Designing a nanobody against a Sphaerotilus sulfidivorans cellulose synthase

The site on this cellulose synthase from Sphaerotilus sulfidivorans posed a mixed chemical problem. Its leucines lay alongside acidic side chains and loops containing glycine and alanine, so a binder had to cover nonpolar surface without stranding polar groups away from water. All structures and outcomes described here came from a computational model, and none was tested experimentally.

The target sequence, possibly one domain of the protein: MPSVTESRQLATKRKNLQYPRKCHATIPRISGNRRHFCRIDKFSQLLQAMKRPTSDHEYHQQHQCSRQWRPFLFCLGQELAERLGPDGARALMRRLGGAMSRERPLPALELLPDLEAAMNALWSDMDWGWVELQDTGDALRIVHHCAPLDAAFGVSARAWSGALLEGAYEQWLKAAGAGDRLRVRQMPGSSSSPDTTLVFVLTS

The starting nanobody, a VHH of 113 residues: QVQLQESGGGLVQPGGSLRLSCAASGTILSILSRGWYRQAPGKERELVASIFSSGRTKYAESVEGRFTISRDNVKNTLYLQMNSLKPEDTAMYYCRDNLSNSWGQGTQVTVSS

Predicted complex (target, then binder):
Amino acid sequence: MPSVTESRQLATKRKNLQYPRKCHATIPRISGNRRHFCRIDKFSQLLQAMKRPTSDHEYHQQHQCSRQWRPFLFCLGQELAERLGPDGARALMRRLGGAMSRERPLPALELLPDLEAAMNALWSDMDWGWVELQDTGDALRIVHHCAPLDAAFGVSARAWSGALLEGAYEQWLKAAGAGDRLRVRQMPGSSSSPDTTLVFVLTS
Amino acid sequence: QVQLQESGGGLVQPGGSLRLSCAASGTILSILSRGWYRQAPGKERELVASIFSSGRTKYAESVEGRFTISRDNVKNTLYLQMNSLKPEDTAMYYCRDNLSNSWGQGTQVTVSS
């Protein structure tokens, strides 16, 4: 059981001095009368993702991923898609999602509302939004709200990033007793909205 | 893999009662929506009763008030209590797990005067 308490406090002198910046690819530079960043095409896409939002909704979406990790994750996603192609990136994401869920197993549960509550406890702990599980009679519909995938990998990654949640839900549901023939699949068009809601189905 | 085994069918006189059971093997997921279907000779298979993960039930109009679907999650068993049976209830009765689209082998119910 980890039990760590940090008892040190750092007293830091606070003043508005110039602060040197030495980040390889994270600092936009403004030159002349327009902002322009002439690096590589990958970093141009990163700078576009950092544009000021035009609505409250867009602001919240842009802040779903830590600034410390956002440029790394965005560039990582672009490299994975480029090297593996969309299908390869999807396959990798499904494996990663499964691994994430294996590390955070659900307790044994029998009822859908209890399963939903247990999943949401884990999502809340990770700051990954929340899920609504819907029994439609013929399928289990999985509606994931406020996923951080666009903030992390960019909107251009929607072709493959949702596969992470396919893998995560599939692993949890298999561990909870779903048959091996059942697969979690993202519904077509569920990621074309400006919000971050993603819809999946568990079906054969 | 969900495997389903029906039992409890048989021959009964009109007005009689039967209780069908559907045992599911393997791991239980109470989120599964399950139902009873029936198929009379020469007819299409039709829904008789469904029970959803929430416990809500739905019945075909022809059996409402006479049939009761229920489940026992501890035994992983689905039941169909059939009362006031009529000759038109004669059919092969099948248990279905909707989510996995799995069917049992069926159990025959025959209501004859």
């Amino acid at each position: 059981m980890p039990s760590v308490t940090e008892s040190r406090q750092l007293a830091t002198k606070r003043k508005n001095l110039q602060y040197p910046r030495k980040c390889h690819a994270t600092i936009p530079r403004i030159s002349g009368n327009r902002r322009h960043f002439c690096r590589i095409d990958k970093f141009s896409q990163l700078l576009q993702a950092m544009k000021r939002p035009t609505s409250d909704h867009e602001y919240h979406q842009q802040h779903q991923c830590s600034r410390q990790w956002r440029p790394f994750l965005f560039c990582l996603g672009q490299e994975l898609a480029e090297r593996l192609g969309p299908d390869g990136a999807r396959a990798l994401m499904r494996r990663l999602g499964g691994a994430m869920s294996r590390e955070r197993p659900l307790p044994a549960l029998e009822l859908l509302p209890d399963l939903e509550a247990a999943m949401n406890a884990l999502w809340s702990d990770m700051d990954w939004g929340w899920v609504e599980l819907q029994d439609t009679g013929d399928a289990l519909r999985i509606v994931h709200h406020c996923a951080p995938l666009d903030a992390a990998f960019g909107v251009s990654a929607r072709a493959w990033s949702g596969a992470l949640l396919e893998g995560a839900y599939e692993q949890w549901l298999k561990a909870a007793g779903a048959g091996d023939r059942l697969r979690v699949r993202q519904m077509p068009g569920s990621s074309s909205s400006p919000d971050t809601t993603l819809v999946f189905v568990l079906t054969s | 893999q969900v495997q389903l085994q029906e039992s409890g069918g048989g021959l009964v006189q009109p007005g009689g009662s039967l209780r069908l059971s559907c045992a599911a093997s393997g791991t239980i997921l109470s989120i599964l929506s399950r139902g009873w279907y029936r198929q009379a000779p020469g007819k299409e298979r039709e829904l008789v009763a469904s029970i959803f993960s929430s416990g809500r039930t739905k019945y075909a109009e022809s059996v409402e008030g006479r049939f009761t679907i229920s489940r026992d999650n501890v035994k992983n068993t689905l039941y169909l209590q059939m009362n006031s049976l009529k000759p038109e209830d004669t059919a092969m009765y099948y248990c279905r797990d909707n989510l996995s689209n799995s069917w049992g082998q069926g159990t025959q119910v025959t209501v004859s005067s």

Numbering is sequential along each chain and follows no antibody scheme. Each trial mutated the working design, meaning the best nanobody so far, and was compared with it. The starting design could not be placed reliably on the target.

Trial 1 made F52N/L99I, in CDR2 and CDR3, and the pair was predicted to be tolerated, with little change either way. An aromatic ring became a small amide and a leucine became its beta-branched isomer. Neither design had a dependable pose to interpret, and the starting sequence was kept.

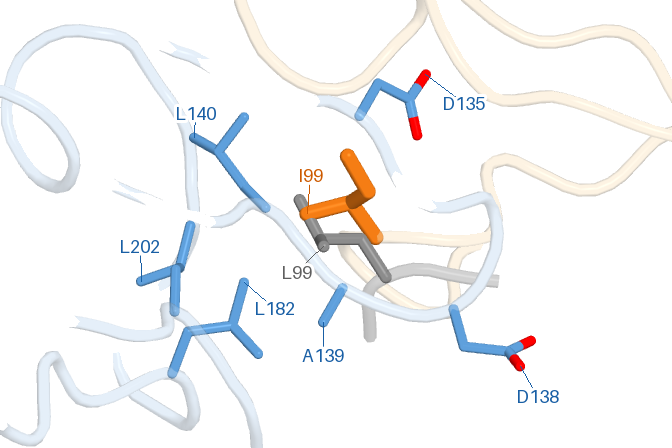
Binder L99I is shown with target A139, L140, L182 and L202, with the old side chain gray, the new one orange and target residues blue. These views use one predicted model apiece and draw its polar contacts as dashes; some don't hold up in repeat predictions, and the text doesn't count them.

In trial 2, S53Y in CDR2 was predicted to bind worse. A small hydroxyl side chain gave way to a bulky phenol, but with the placement uncertain before and after, no contact explained the loss.

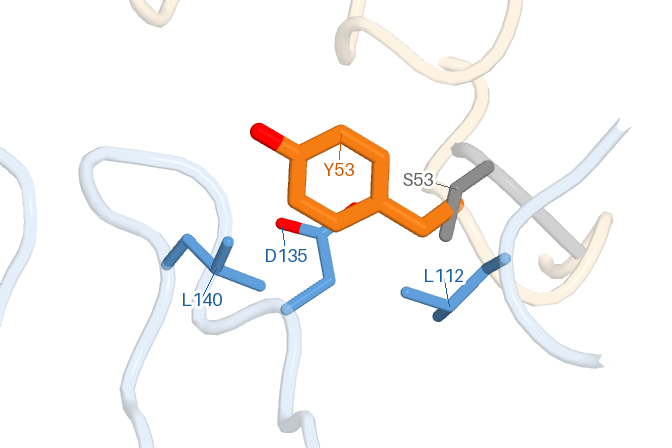
Binder S53Y is shown with target L112, D135 and L140.

Trial 3, L29P/I31N in CDR1, was disfavored by the calculation. Proline restricts the backbone and asparagine replaces hydrocarbon with a polar group. Either might have mattered, but there was still no trustworthy pose to tell.

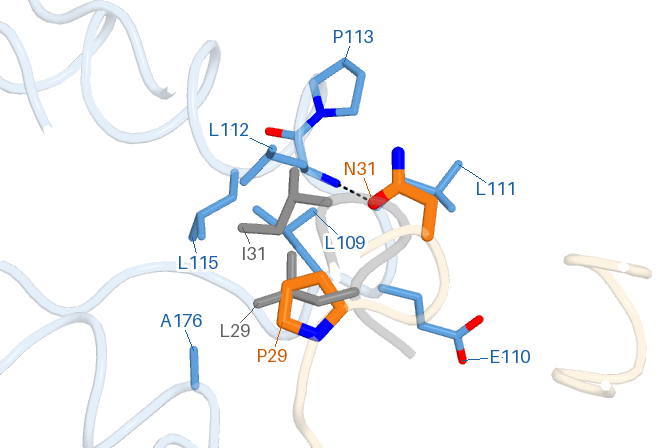
Binder L29P/I31N is shown with target L109, E110, L112 and L115, the old binder laid onto the new pose.

Trial 4 combined I28T/F52E/L99F/S102T, and predicted binding was stronger. A defined pose now emerged. In CDR3, the ring of binder F99 lay against target L173, A176, G177, A178 and L202, where a helix end and the following loop met a strand, and its backbone hydrogen bonded to that of target G179. Leucines bordered by such small residues can offer a flat ring both nonpolar contact and room.

Binder T28 in CDR1 only grazed target L109 and E110, and binder T102 in CDR3 made no lasting contact. Binder E52 rested on target G137, close to the like charge of target D135. F99 looked the likeliest contributor, although this trial could not separate the mutations. All four entered the working design.

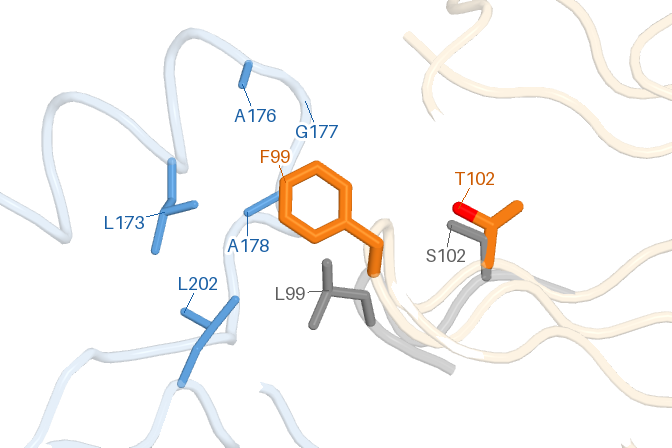
Binder L99F/S102T is shown with target L173, A176, G177, A178 and L202, the old binder laid onto the new pose.

With L32G/S53D in trial 5, predicted binding was far weaker. Binder L32 in CDR1 had leaned on target D135, A139 and L140, while binder S53 had touched target L112 and hydrogen bonded to target D135 through both backbone and side chain. The variant lost its defined pose. Glycine removed a packing side chain and aspartate would have faced another acid, so either could have been responsible.

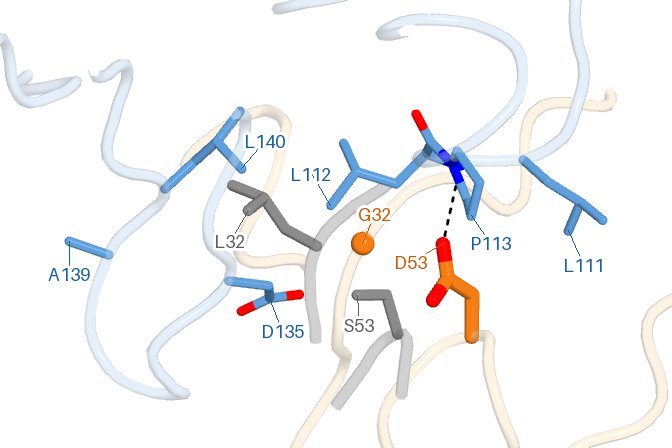
Binder L32G/S53D is shown with target L112, D135, A139 and L140.

Trial 6, the single reversion F99L, was predicted to be damaging. The nanobody took a different pose, in which its L99 met target A139 and L182 instead of the patch around target A176 and L202, and the backbone bond to target G179 was gone. This isolated the value of phenylalanine, whose broader ring probably filled that patch better. F99 stayed.

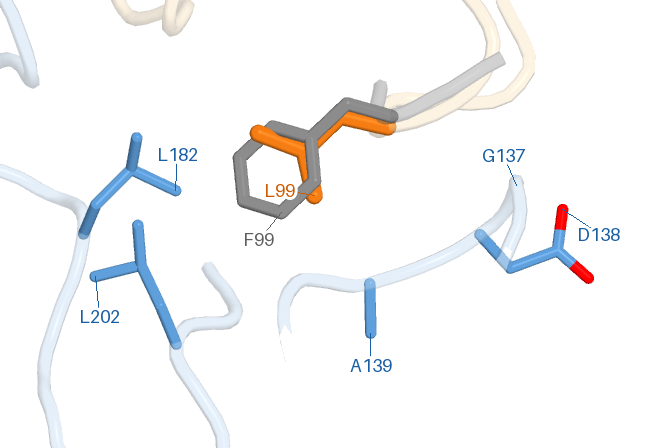
Binder F99L is shown with target A139, L182 and L202, the old binder laid onto the new pose.

Trial 7 introduced S33A/R34M/S100F/N101D across CDR1 and CDR3 and was predicted to bind far worse. Binder S33 had hydrogen bonded to target D135 through its backbone and to the backbone of target G137 through its hydroxyl, which alanine lacks. Binder R34 had no regular partner, and binder S100 and N101 had only skimmed the target loop around G179. The variant could not be placed reliably, and no single mutation could be blamed.

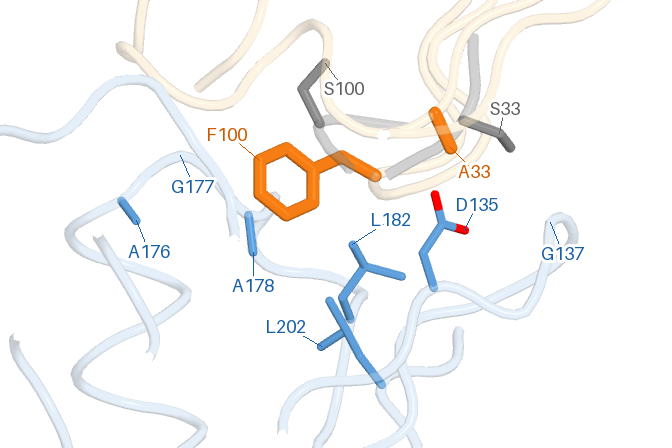
Binder S33A/S100F is shown with target D135, G137, G177 and A178.

The calculation favored trial 8, S54T/T102S, which became the working design. Binder T54 in CDR2 brushed target D135, where serine had made no lasting contact, and binder position 102 remained without a steady partner. The pose shifted: binder L32 gained a backbone hydrogen bond to target D135, and binder E52 came near the like charge of target D138. Binder L29 lost contact with target L109, binder I31 left target L115, and binder S33 lost its bond to target G137. This mixed exchange did not clearly explain the gain.

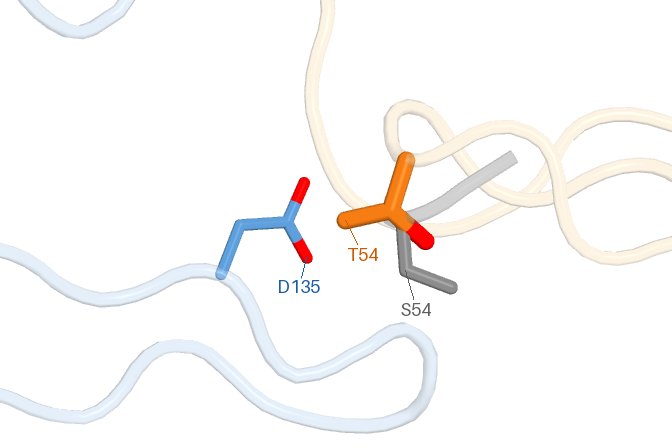
Binder S54T is shown with target D135, the old binder laid onto the new pose.

Trial 9, L29V/L32I/S53R/R56N, gave far weaker predicted binding. In CDR1, binder L29 had lain against target E110 and L115, and binder L32 against target A139. In CDR2, binder S53 had bonded to target D135 and binder R56 had just reached target T136. No reliable pose remained. Beta-branching may have disturbed CDR1, or arginine may have been too long for the serine's place despite its complementary charge.

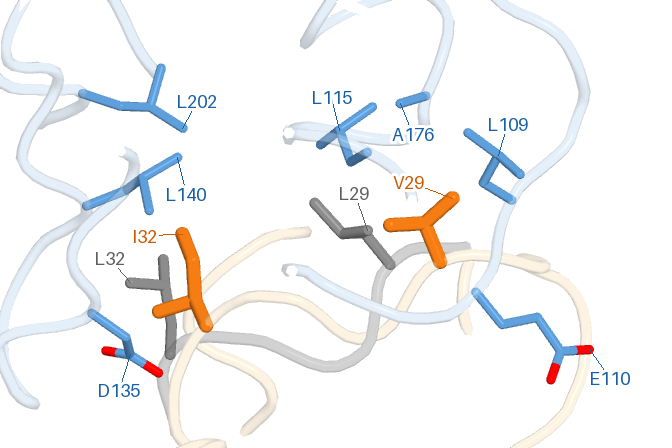
Binder L29V/L32I is shown with target E110, L115, D135 and L140.

In trial 10, E52N/N98Y was strongly disfavored by the calculation. Binder E52 had sat against target G137 near target D138, and binder N98 in CDR3 had lightly touched target L182. Removing the acid might have been expected to ease repulsion, yet the placement became uncertain. The bulk of tyrosine could have outweighed any relief, but neither mutation was tried alone.

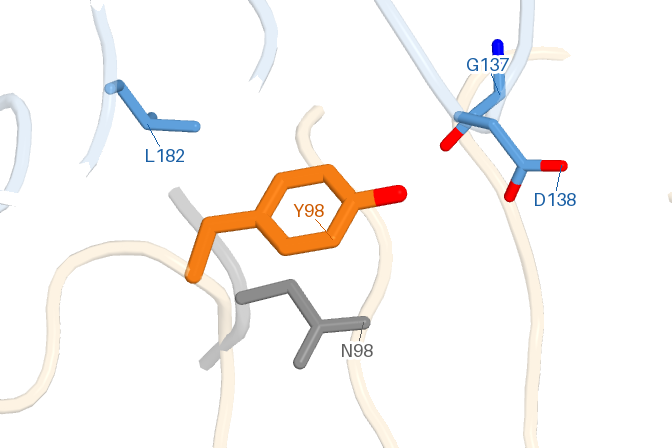
Binder N98Y is shown with target G137, D138 and L182, the variant laid onto the earlier design's pose.

Trial 11 made T28Y/S53G and was predicted to be very damaging. Binder Y28 only brushed target L109, where threonine had also grazed target E110 and A176. Binder G53 bonded to target D135 through its backbone but had no hydroxyl to offer. As the pose shifted, binder L32 lost its backbone bond to the same aspartate. Poorer hydrogen bonding there was a plausible cause, and moving binder E52 away from target D138 did not compensate.

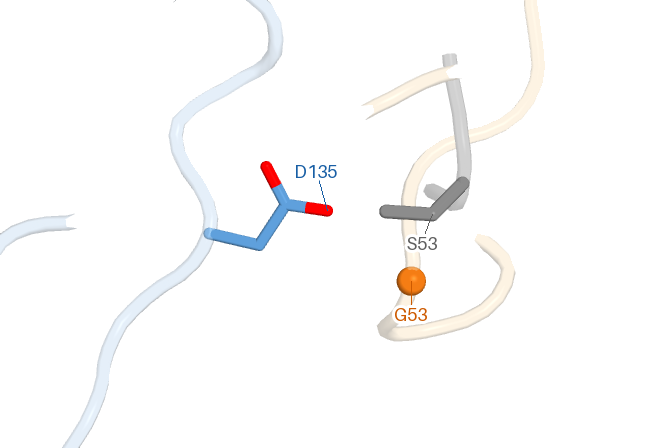
Binder S53G is shown with target D135.

The L32Y/S53E variant of trial 12 was predicted to bind much worse. Both original binder residues had hydrogen bonded to target D135, and their replacements left no dependable pose. Tyrosine may have crowded the space beside target A139, while glutamate would have put a negative charge where the aspartate had found a donor.

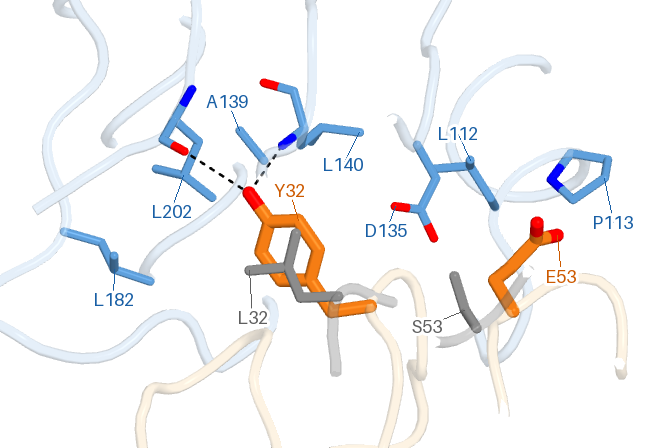
Binder L32Y/S53E is shown with target L112, D135, A139 and L140.

Predicted binding was weaker for S30N/I31M/E52T/S53H in trial 13. Binder N30 kept the backbone bond that serine had made with target E110. Binder M31 touched target L112 and L115, whereas isoleucine had bridged target L112, D135 and L140. Binder T52 lay against target D135 instead of G137, and binder H53 bonded to that aspartate through its backbone in place of the serine hydroxyl. In the shifted pose, binder S33 regained its bond to target G137 and binder K58 formed a salt bridge with target D138, but these gains apparently did not offset the other changes.

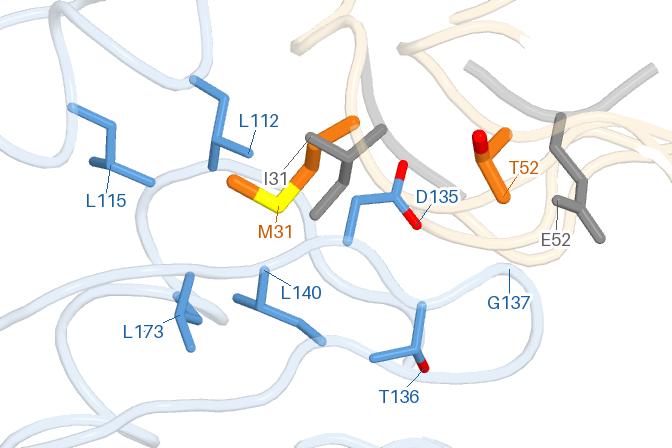
Binder I31M/E52T is shown with target L112, L115, D135, G137 and L140.

Trial 14, T27N in CDR1, was predicted to be advantageous. Threonine had made only glancing contact with target A176 and G177, whereas asparagine hydrogen bonded to the backbone of target A175. Carbonyls near the end of a helix often lack partners, and the longer amide side chain probably reached one that threonine could not. N27 joined the working design.

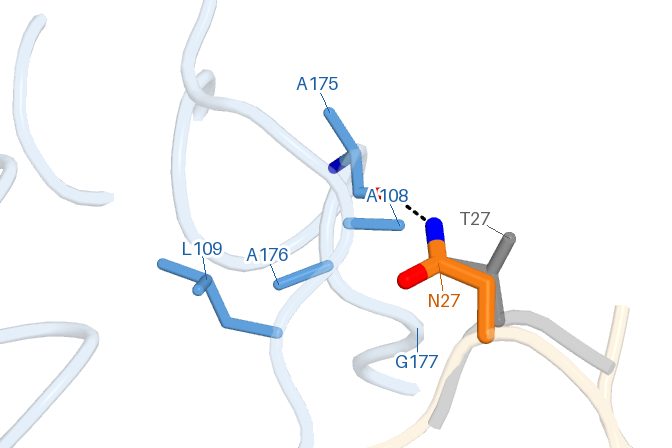
Binder T27N is shown with target A175, A176 and G177.

In trial 15, L29F made predicted binding far weaker. Binder L29 had fitted against target E110 and the helix residue L115, while phenylalanine left both and met target A176. Since both side chains are nonpolar, shape was the likely problem, and leucine was retained.

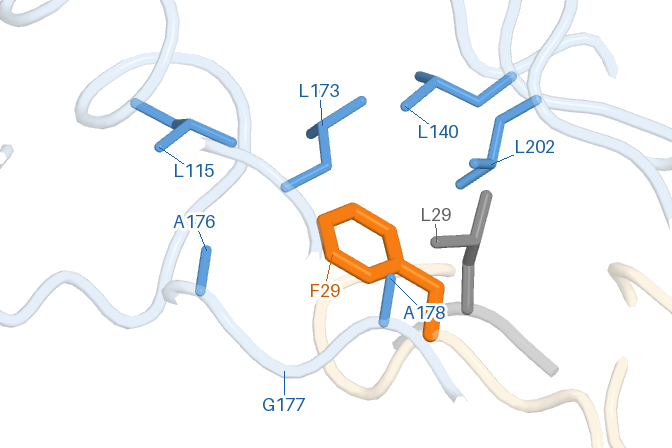
Binder L29F is shown with target L115, L173 and A176, the old binder laid onto the new pose.

The best design overall came from trial 14 and carried T27N/I28T/F52E/S54T/L99F. It was predicted to bind far better than the start, with moderate confidence in the modelled interface.

Its sequence: QVQLQESGGGLVQPGGSLRLSCAASGNTLSILSRGWYRQAPGKERELVASIESTGRTKYAESVEGRFTISRDNVKNTLYLQMNSLKPEDTAMYYCRDNFSNSWGQGTQVTVSS

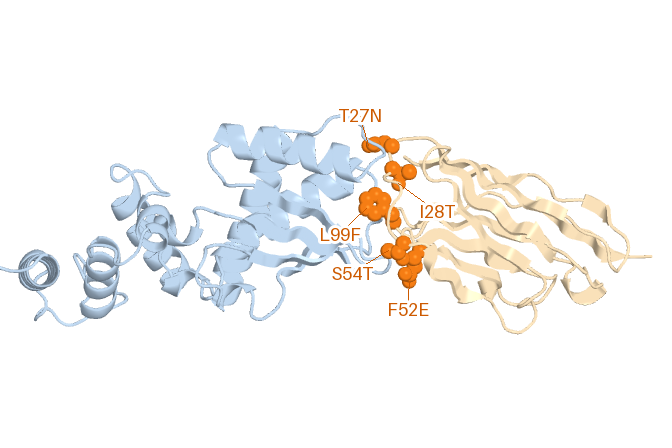
The whole final complex is shown with the target pale blue, the binder pale orange and side chains that differ from the start as orange spheres.

Against this target, the predictions favored closely fitted nonpolar side chains flanked by small hydrogen bond donors. Single mutations gave the clearest evidence at three binder positions: phenylalanine at 99 against target G177, A178 and L202, leucine at 29 against target E110 and L115, and asparagine at 27 for the backbone of target A175. Target D135 was the polar center, met by the hydroxyl of binder S53 and the backbone of binder L32. Binder I31 covered target L112 and L140, and the backbone of binder S30 paired with that of target E110. Support for these latter positions came mostly from combined mutations, and binder E52 was retained without proof that its charge helped.

The calculation disfavored enlarging binder L29 to phenylalanine or shrinking binder F99 to leucine. Every variant that replaced binder L32 or S53 also fared worse, so the predictions favored keeping that leucine and serine and avoiding acids or bulky groups at binder position 53, opposite target D135.